The starting design is a 72-residue helical minibinder with this sequence: SFIEILERLKERMGESFKSPFRYMIEFLEEGQEDVANEMFSNVVYRHYPPEERERLEREFAEVLEEYERENQ

Its target is the flagellar protein FliL from Negativicutes: MHVMNKNAAQTEHRDPGVFVKLGDPKEGLIVNVGGVNTGRYLKIGVVLELSPDSVGKDGKIAPANETKILDAVLQVLRAKKAEDFDPSKQGALKINIKEEVNKAFGKDCVYEVYITTFVLQ

In silico complex, binder last:
């Protein structure tokens, strides 16, 4: 009897997932912070590492699933205040993004979240 | 350059590793070294099977030696 089979999802090594860059390849995602009338916006690069069963064999996300992912990420970003984008809080932001995308899929599909270019104006 | 070393390492790894190495290279070319290093650490040390870590380290050392010989 194997003593280490408490969680079957961790019995094997995990190959890298499929990396997906969100939004515009060069500009990333652009969202208003604190509502449209604040005049502030965030430009942020987000890359998700997704489990292979969440994408097609060619490494592309089905359009319906891509819409769900983008909507989930934008929902997280739009709900934040400017102070929530402080570099010291990027860990919390990544967790929120991971949780919301997983919730939209109904399963643990996000391996990692990477935040690249980050500009708050 | 680290980019050239990653290109060679990418060719030695399995098919599932080509996507993350491609993004690492792209971010290095854009000057985003911190993100590329984070990805490298995650891909190499978190996702790589334990019995293959020593093999990966040998592959990396061999690539580095090849690169240094060719650029002496």
């Amino acid at each position: 009897m194997h003593v280490m089979n408490k969680n079957a999802a961790q019995t094997e090594h995990r190959d890298p997932g499929v990396f997906v860059k969100l939004g515009d390849p060069k500009e990333g995602l652009i969202v208003n912070v604190g509502g449209v009338n604040t005049g502030r916006y965030l430009k942020i690069g987000v890359v998700l590492e997704l489990s292979p069963d969440s994408v097609g064999k060619d490494g592309k996300i089905a359009p319906a699933n891509e819409t769900k992912i983008l909507d989930a990420v934008l929902q997280v970003l739009r709900a934040k205040k400017a102070e929530d984008f402080d570099p010291s809080k990027q860990g919390a932001l990544k967790i929120n993004i991971k949780e919301e995308v997983n919730k939209a899929f109904g399963k643990d599909c996000v391996y990692e979240v990477y935040i690249t270019t980050f500009v708050l104006q | 350059s680290f980019i050239e070393i990653l290109e060679r390492l990418k060719e030695r790894m399995g098919e599932s590793f080509k996507s993350p190495f491609r993004y690492m290279i792209e971010f290095l070319e854009e000057g985003q070294e911190d993100v590329a290093n984070e990805m490298f650490s995650n891909v190499v040390y978190r996702h790589y099977p334990p019995e293959e870590r020593e093999r990966l380290e040998r592959e990396f050392a061999e690539v580095l030696e090849e690169y240094e010989r060719e650029n002496q």

All structures and effects here come from comparing computer predictions, not from measurement.

The binder lays helices 2 and 3 across the target's strands. P20, Y23, F27, V35 and M39 cover a patch around target F19, V47, Y114 and T116. E38 and R46 form salt bridges with target K94 and E112 respectively, and the loop after helix 3 meets target H13 and R14.

## Variant 1

True or false: M39W strengthens predicted binding.

False; it gets far weaker. M39 in helix 3 nestles against target F19, V47 and Y114. With tryptophan no reliable pose emerges, suggesting that the site cannot take its bulky rings.

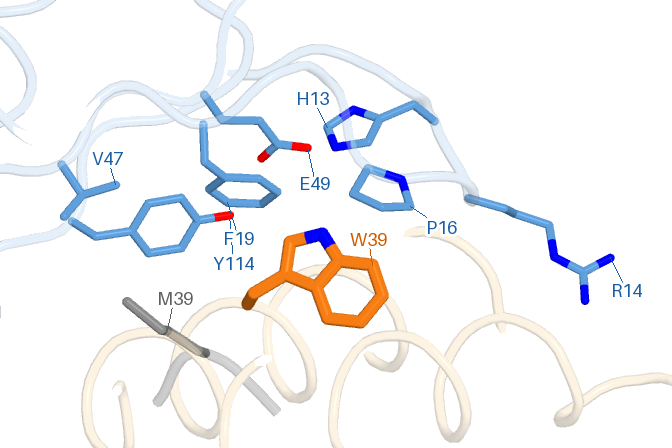
M39W, with the old side chain gray, the new one orange and target residues, including F19, V47 and Y114, blue. Throughout, dashed lines are the polar contacts of just the one model drawn; the text follows the consensus of the predictions, so the two can differ.

## Variant 2

Which bin fits Q32D with N42L: stronger binder, weaker binder or no change?

Weaker, by prediction. Loop residue Q32 hydrogen-bonds to target T117, and N42 in helix 3 to target Y114. The variant cannot be placed with confidence. Leucine's side chain cannot hydrogen-bond and aspartate's cannot act as a donor, so either may be responsible.

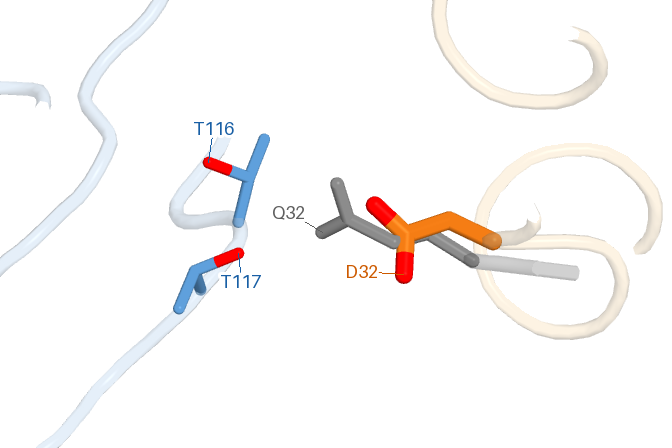
Q32D laid onto the earlier pose, beside target T116 and T117.

## Variant 3

How does the H47L variant bind compared with the running best?

It is predicted to bind more tightly and becomes the running best. Loop residue H47 hydrogen-bonds to target R14 and E49, whereas leucine rests against target P16. The binder shifts, bringing V43 onto target P16 and F19 and S16 onto target D15. The added packing apparently outweighs the lost hydrogen bonds, including those from Q32 to target T117.

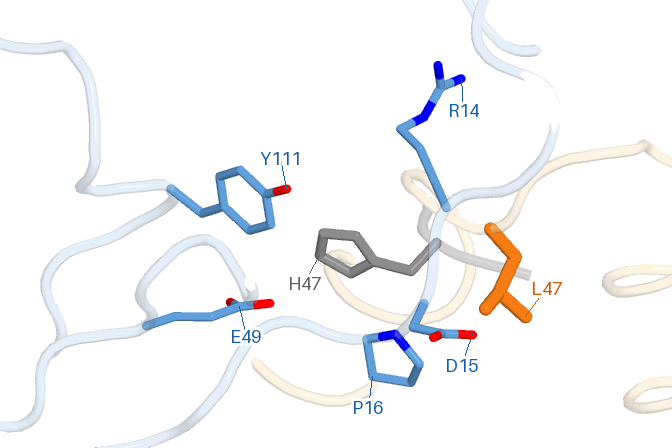
H47L near target R14, P16 and E49.

## Variant 4

How does N42I alter the interaction?

The modelled interaction is greatly diminished. N42 touches target E112 and hydrogen-bonds to target Y114, while isoleucine yields no dependable pose. Its nonpolar, branched side chain probably suits these polar partners poorly.

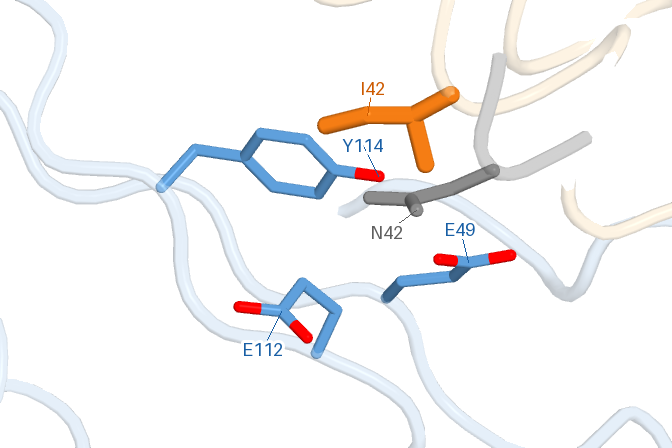
N42I near target E49, E112 and Y114.

## Variant 5

True or false: V44F, R46E and Y48Q together strengthen binding.

False; predicted binding is essentially unchanged. R46E removes salt bridges to target E49 and E112, Y48Q trades a hold on target T11, E12 and R14 for a graze of target H13, and position 44 stays out of contact. The binder shifts, and new contacts, including a salt bridge from E30 to target K21, may compensate. The substitutions are not kept.

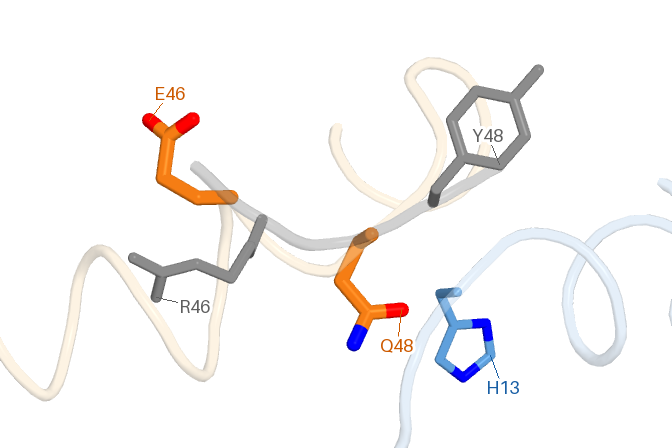
R46E and Y48Q near target H13, with the old binder laid onto the new pose.

## Variant 6

Does E26Q give a stronger binder, a weaker binder or no change?

Essentially no predicted change, so E26 stays. Glutamine gives up the salt bridge from helix 2 to target K21, which suggests that this charge pair contributes little.

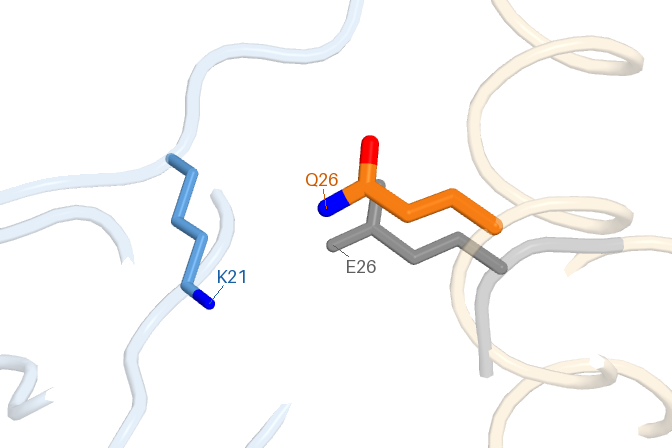
E26Q beside target K21.

## Variant 7

How does a variant with S19V, F27Y and Y48T compare with the running best?

It is expected to bind far more weakly. Beforehand, S19 grazes target F19, F27 lies against target K21, V47 and T116, and Y48 lines the target loop at T11, E12 and R14. Short threonine might lose that loop packing, but without a trustworthy pose the cause stays open.

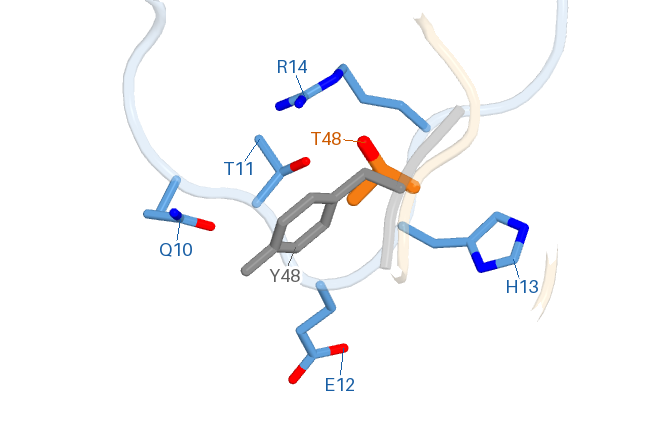
Y48T laid onto the earlier pose, along target Q10 to R14.

## Variant 8

What do F27Y, S41Q and V44Y do to the interaction?

They greatly enhance it in the prediction, and all are carried forward. Y27 in helix 2 keeps the ring's contacts with target V47 and T116 but leaves target K21. Positions 41 and 44 make no lasting contact before or after. Elsewhere, S19 and Y23 gain hydrogen bonds to the target backbone at F19 and K21, which may explain the gain, though no single substitution can be credited.

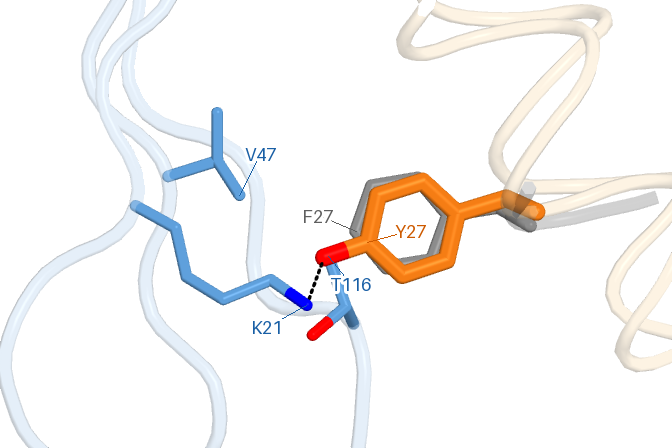
F27Y near target K21, V47 and T116.

## Variant 9

True or false: Y48K with L64E strengthens binding.

True, predicted binding improves, and both are kept. Lysine retains tyrosine's backbone hydrogen bond with target R14 and adds contact with target H13 and a salt bridge to target E12. That attraction plausibly outweighs the like charge of target R14 nearby. Position 64 in helix 4 stays off the interface, although an indirect effect is possible.

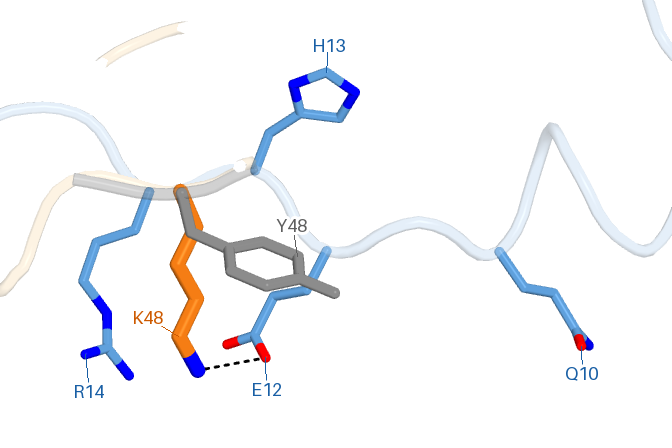
Y48K near target E12, H13 and R14.

## Variant 10

Where does E26D with K48Y belong: stronger, weaker or unchanged?

Far weaker, as modelled. The salt bridges to target K21 and E12 both vanish, and the restored tyrosine only brushes target R14. The binder shifts, breaking the bond from S19 to the target backbone. Since E26Q lost the first bridge harmlessly, that loss alone is an unlikely explanation.

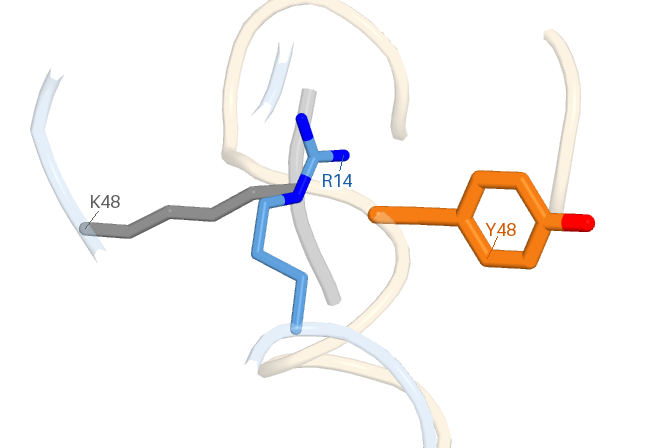
K48Y beside target R14, with the old binder laid onto the new pose.

## Variant 11

How does a variant carrying F40L, Y45N and F60Y bind relative to the running best?

More weakly, by prediction. None of these positions in helices 3 and 4 holds the target before or after, so direct contacts do not explain it. Altered packing within the binder may cause the accompanying shift, which separates the salt bridge between K48 and target E12.

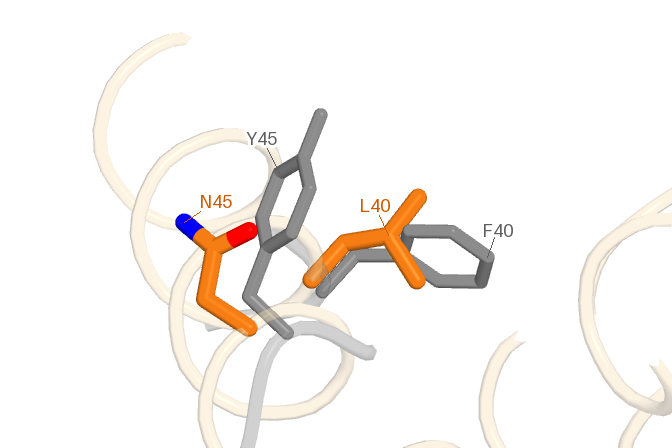
Y45N and F40L, with no target residue close enough to draw.

## Variant 12

How do Y27A, V43D and L47N change the interaction?

The computed interaction is diminished. Alanine loses the ring's contact with target V47, and aspartate leaves target P16 while putting a charge against target F19. Asparagine adds hydrogen bonds to target R14 and E49 in a shifted pose, but these apparently cannot repay the lost nonpolar packing.

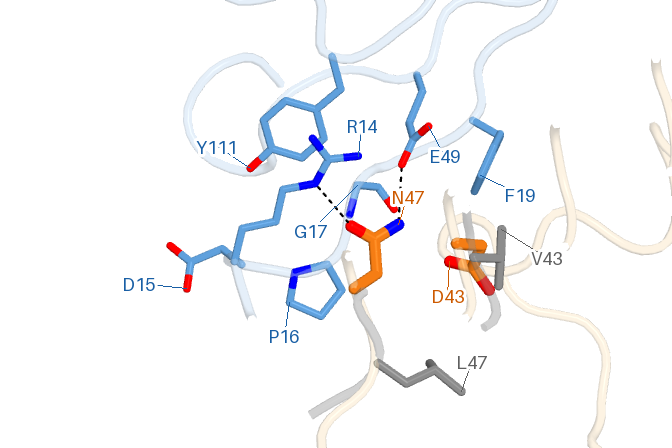
L47N and V43D near target R14, P16, F19 and E49, with the old binder laid onto the new pose.

## Variant 13

True or false: P20L, E26W and R46N strengthen binding.

True, modelled binding improves, giving a new running best. In helix 2, leucine keeps proline's contact with target F19 but not target P16, and tryptophan leans on target K21 in place of a salt bridge. N46 surrenders the bridges to target E49 and E112 but touches target R14 without arginine's like charge. Larger nonpolar surfaces and reduced repulsion may both help.

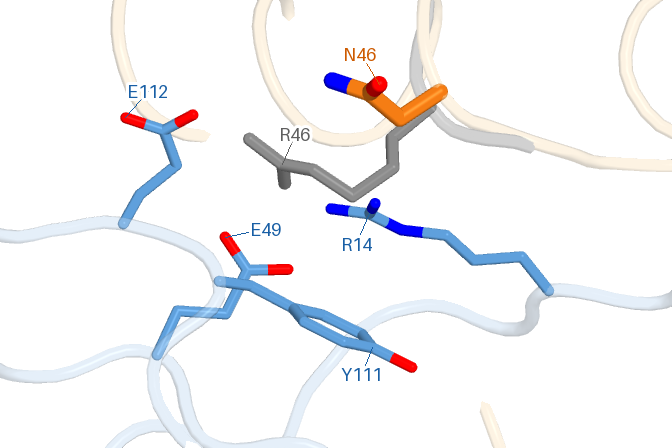
R46N near target R14, E49, Y111 and E112.

## Variant 14

Which bin takes M39K, N42S and L47M: stronger, weaker or unchanged?

Predicted binding is far weaker. The original residues meet target F19, V47, Y114 and P16, and the variant finds no convincing pose. Burying lysine's charge in methionine's nonpolar site is a likely cause, though the other substitutions may contribute.

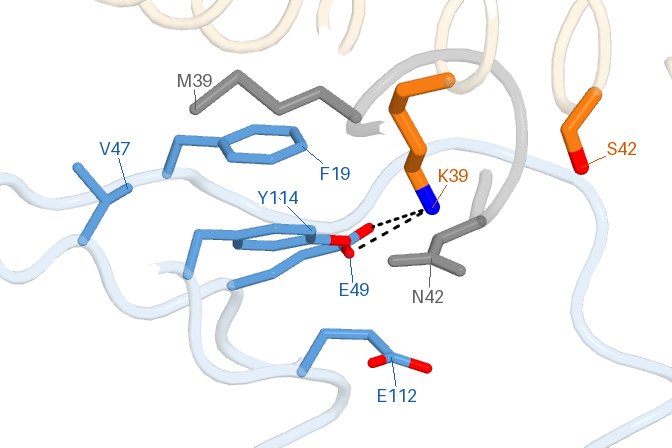
M39K and N42S near target F19, V47, E112 and Y114.

## Variant 15

How does Y23W with L47K compare with the running best?

It is predicted to bind far more weakly. Y23 both packs across the target's strands and hydrogen-bonds to their backbone, while L47 covers target P16. The new pose is uncertain, but tryptophan lacks tyrosine's hydroxyl and lysine brings charge to a nonpolar contact, so either could hurt.

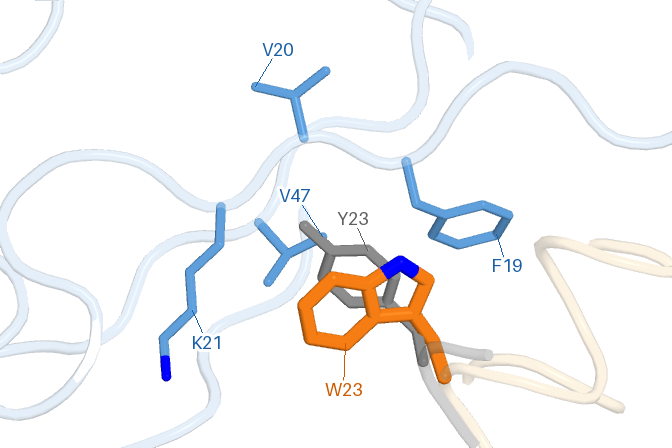
Y23W near target F19, V20, K21 and V47.

## Variant 16

How do Y27E, V43R and N46W affect the interaction?

It is sharply diminished in the prediction. Y27 covers target V47 and T116, V43 covers target P16 and F19, and N46 touches target R14. No reliable arrangement replaces these contacts, perhaps because charges land on largely nonpolar surfaces or tryptophan crowds the edge.

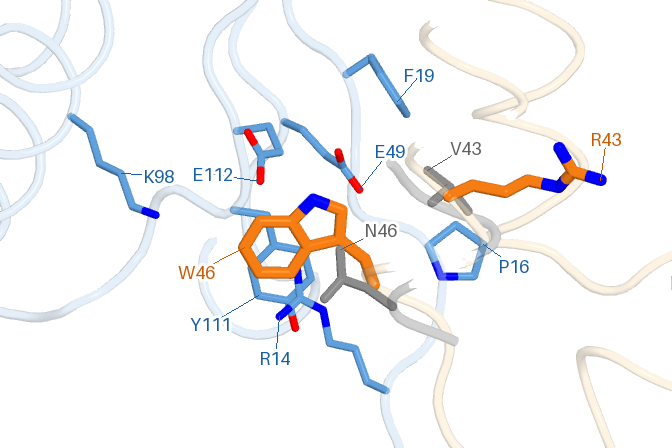
V43R and N46W laid onto the earlier pose, near target R14, P16 and F19.

## Variant 17

True or false: S16I, Y23V and N46D strengthen binding.

False; expected binding gets far weaker. S16 and N46 touch target D15 and R14 respectively, and the variant's own contacts are uncertain. Valine has neither the ring nor the hydroxyl of Y23, making it a plausible but unproven cause.

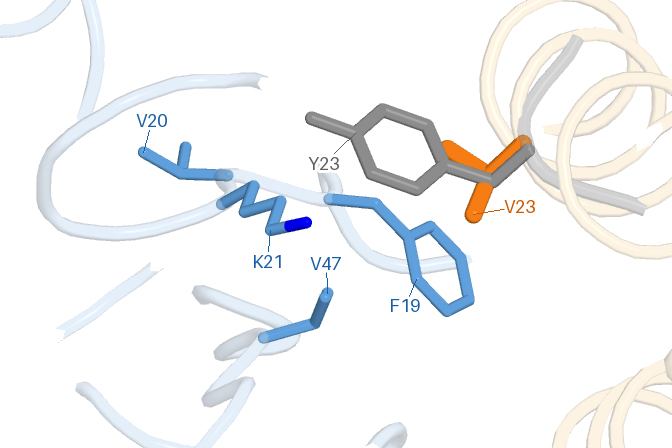
Y23V laid onto the earlier pose, near target F19, V20, K21 and V47.

## Variant 18

Does S16N make a stronger binder, a weaker binder or no difference?

Essentially no predicted difference, so S16 stays. Asparagine preserves this helix 2 contact with target D15 and adds a hydrogen bond, which may merely replace one made with water.

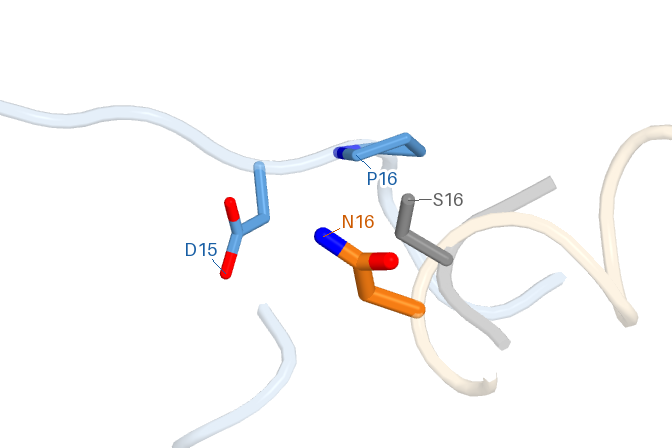
S16N beside target D15 and P16.

## The resulting design

Variant 13 is the best overall, with a confidently modelled interface and far better predicted binding than the start. It carries P20L, E26W, F27Y, S41Q, V44Y, R46N, H47L, Y48K and L64E.

Its sequence is: SFIEILERLKERMGESFKSLFRYMIWYLEEGQEDVANEMFQNVYYNLKPPEERERLEREFAEVEEEYERENQ

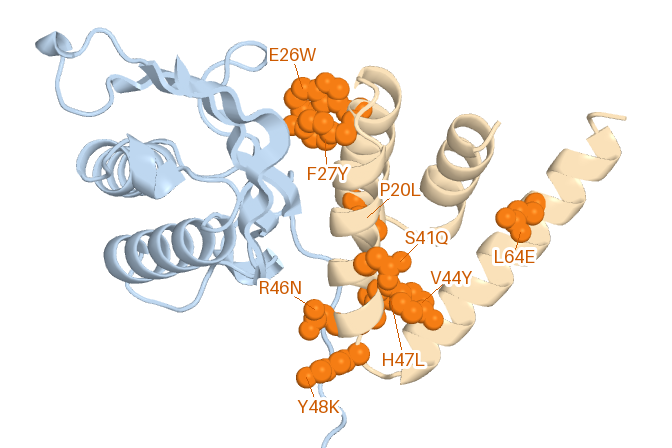
The final complex, with the target pale blue, the binder pale orange and side chains that differ from the start as orange spheres.

## What FliL wants from a binder

The predictions favor a nonpolar center over target P16, F19 and V47, built from L20, M39, V43 and L47, with an aromatic ring at position 27 reaching target T116. Around it they favor well-placed polar groups: Y23 and S19 bonding to the target backbone, N42 to target Y114, and K48 pairing with target E12. Single substitutions give the clearest support for M39, N42 and L47, while the other preferences are inferred from combinations.

The salt bridges from positions 26 and 46 appear dispensable. The predictions argue against tryptophan at 39, nonpolar replacements for N42, replacing Y23, and charges at 27, 39, 43 or 47.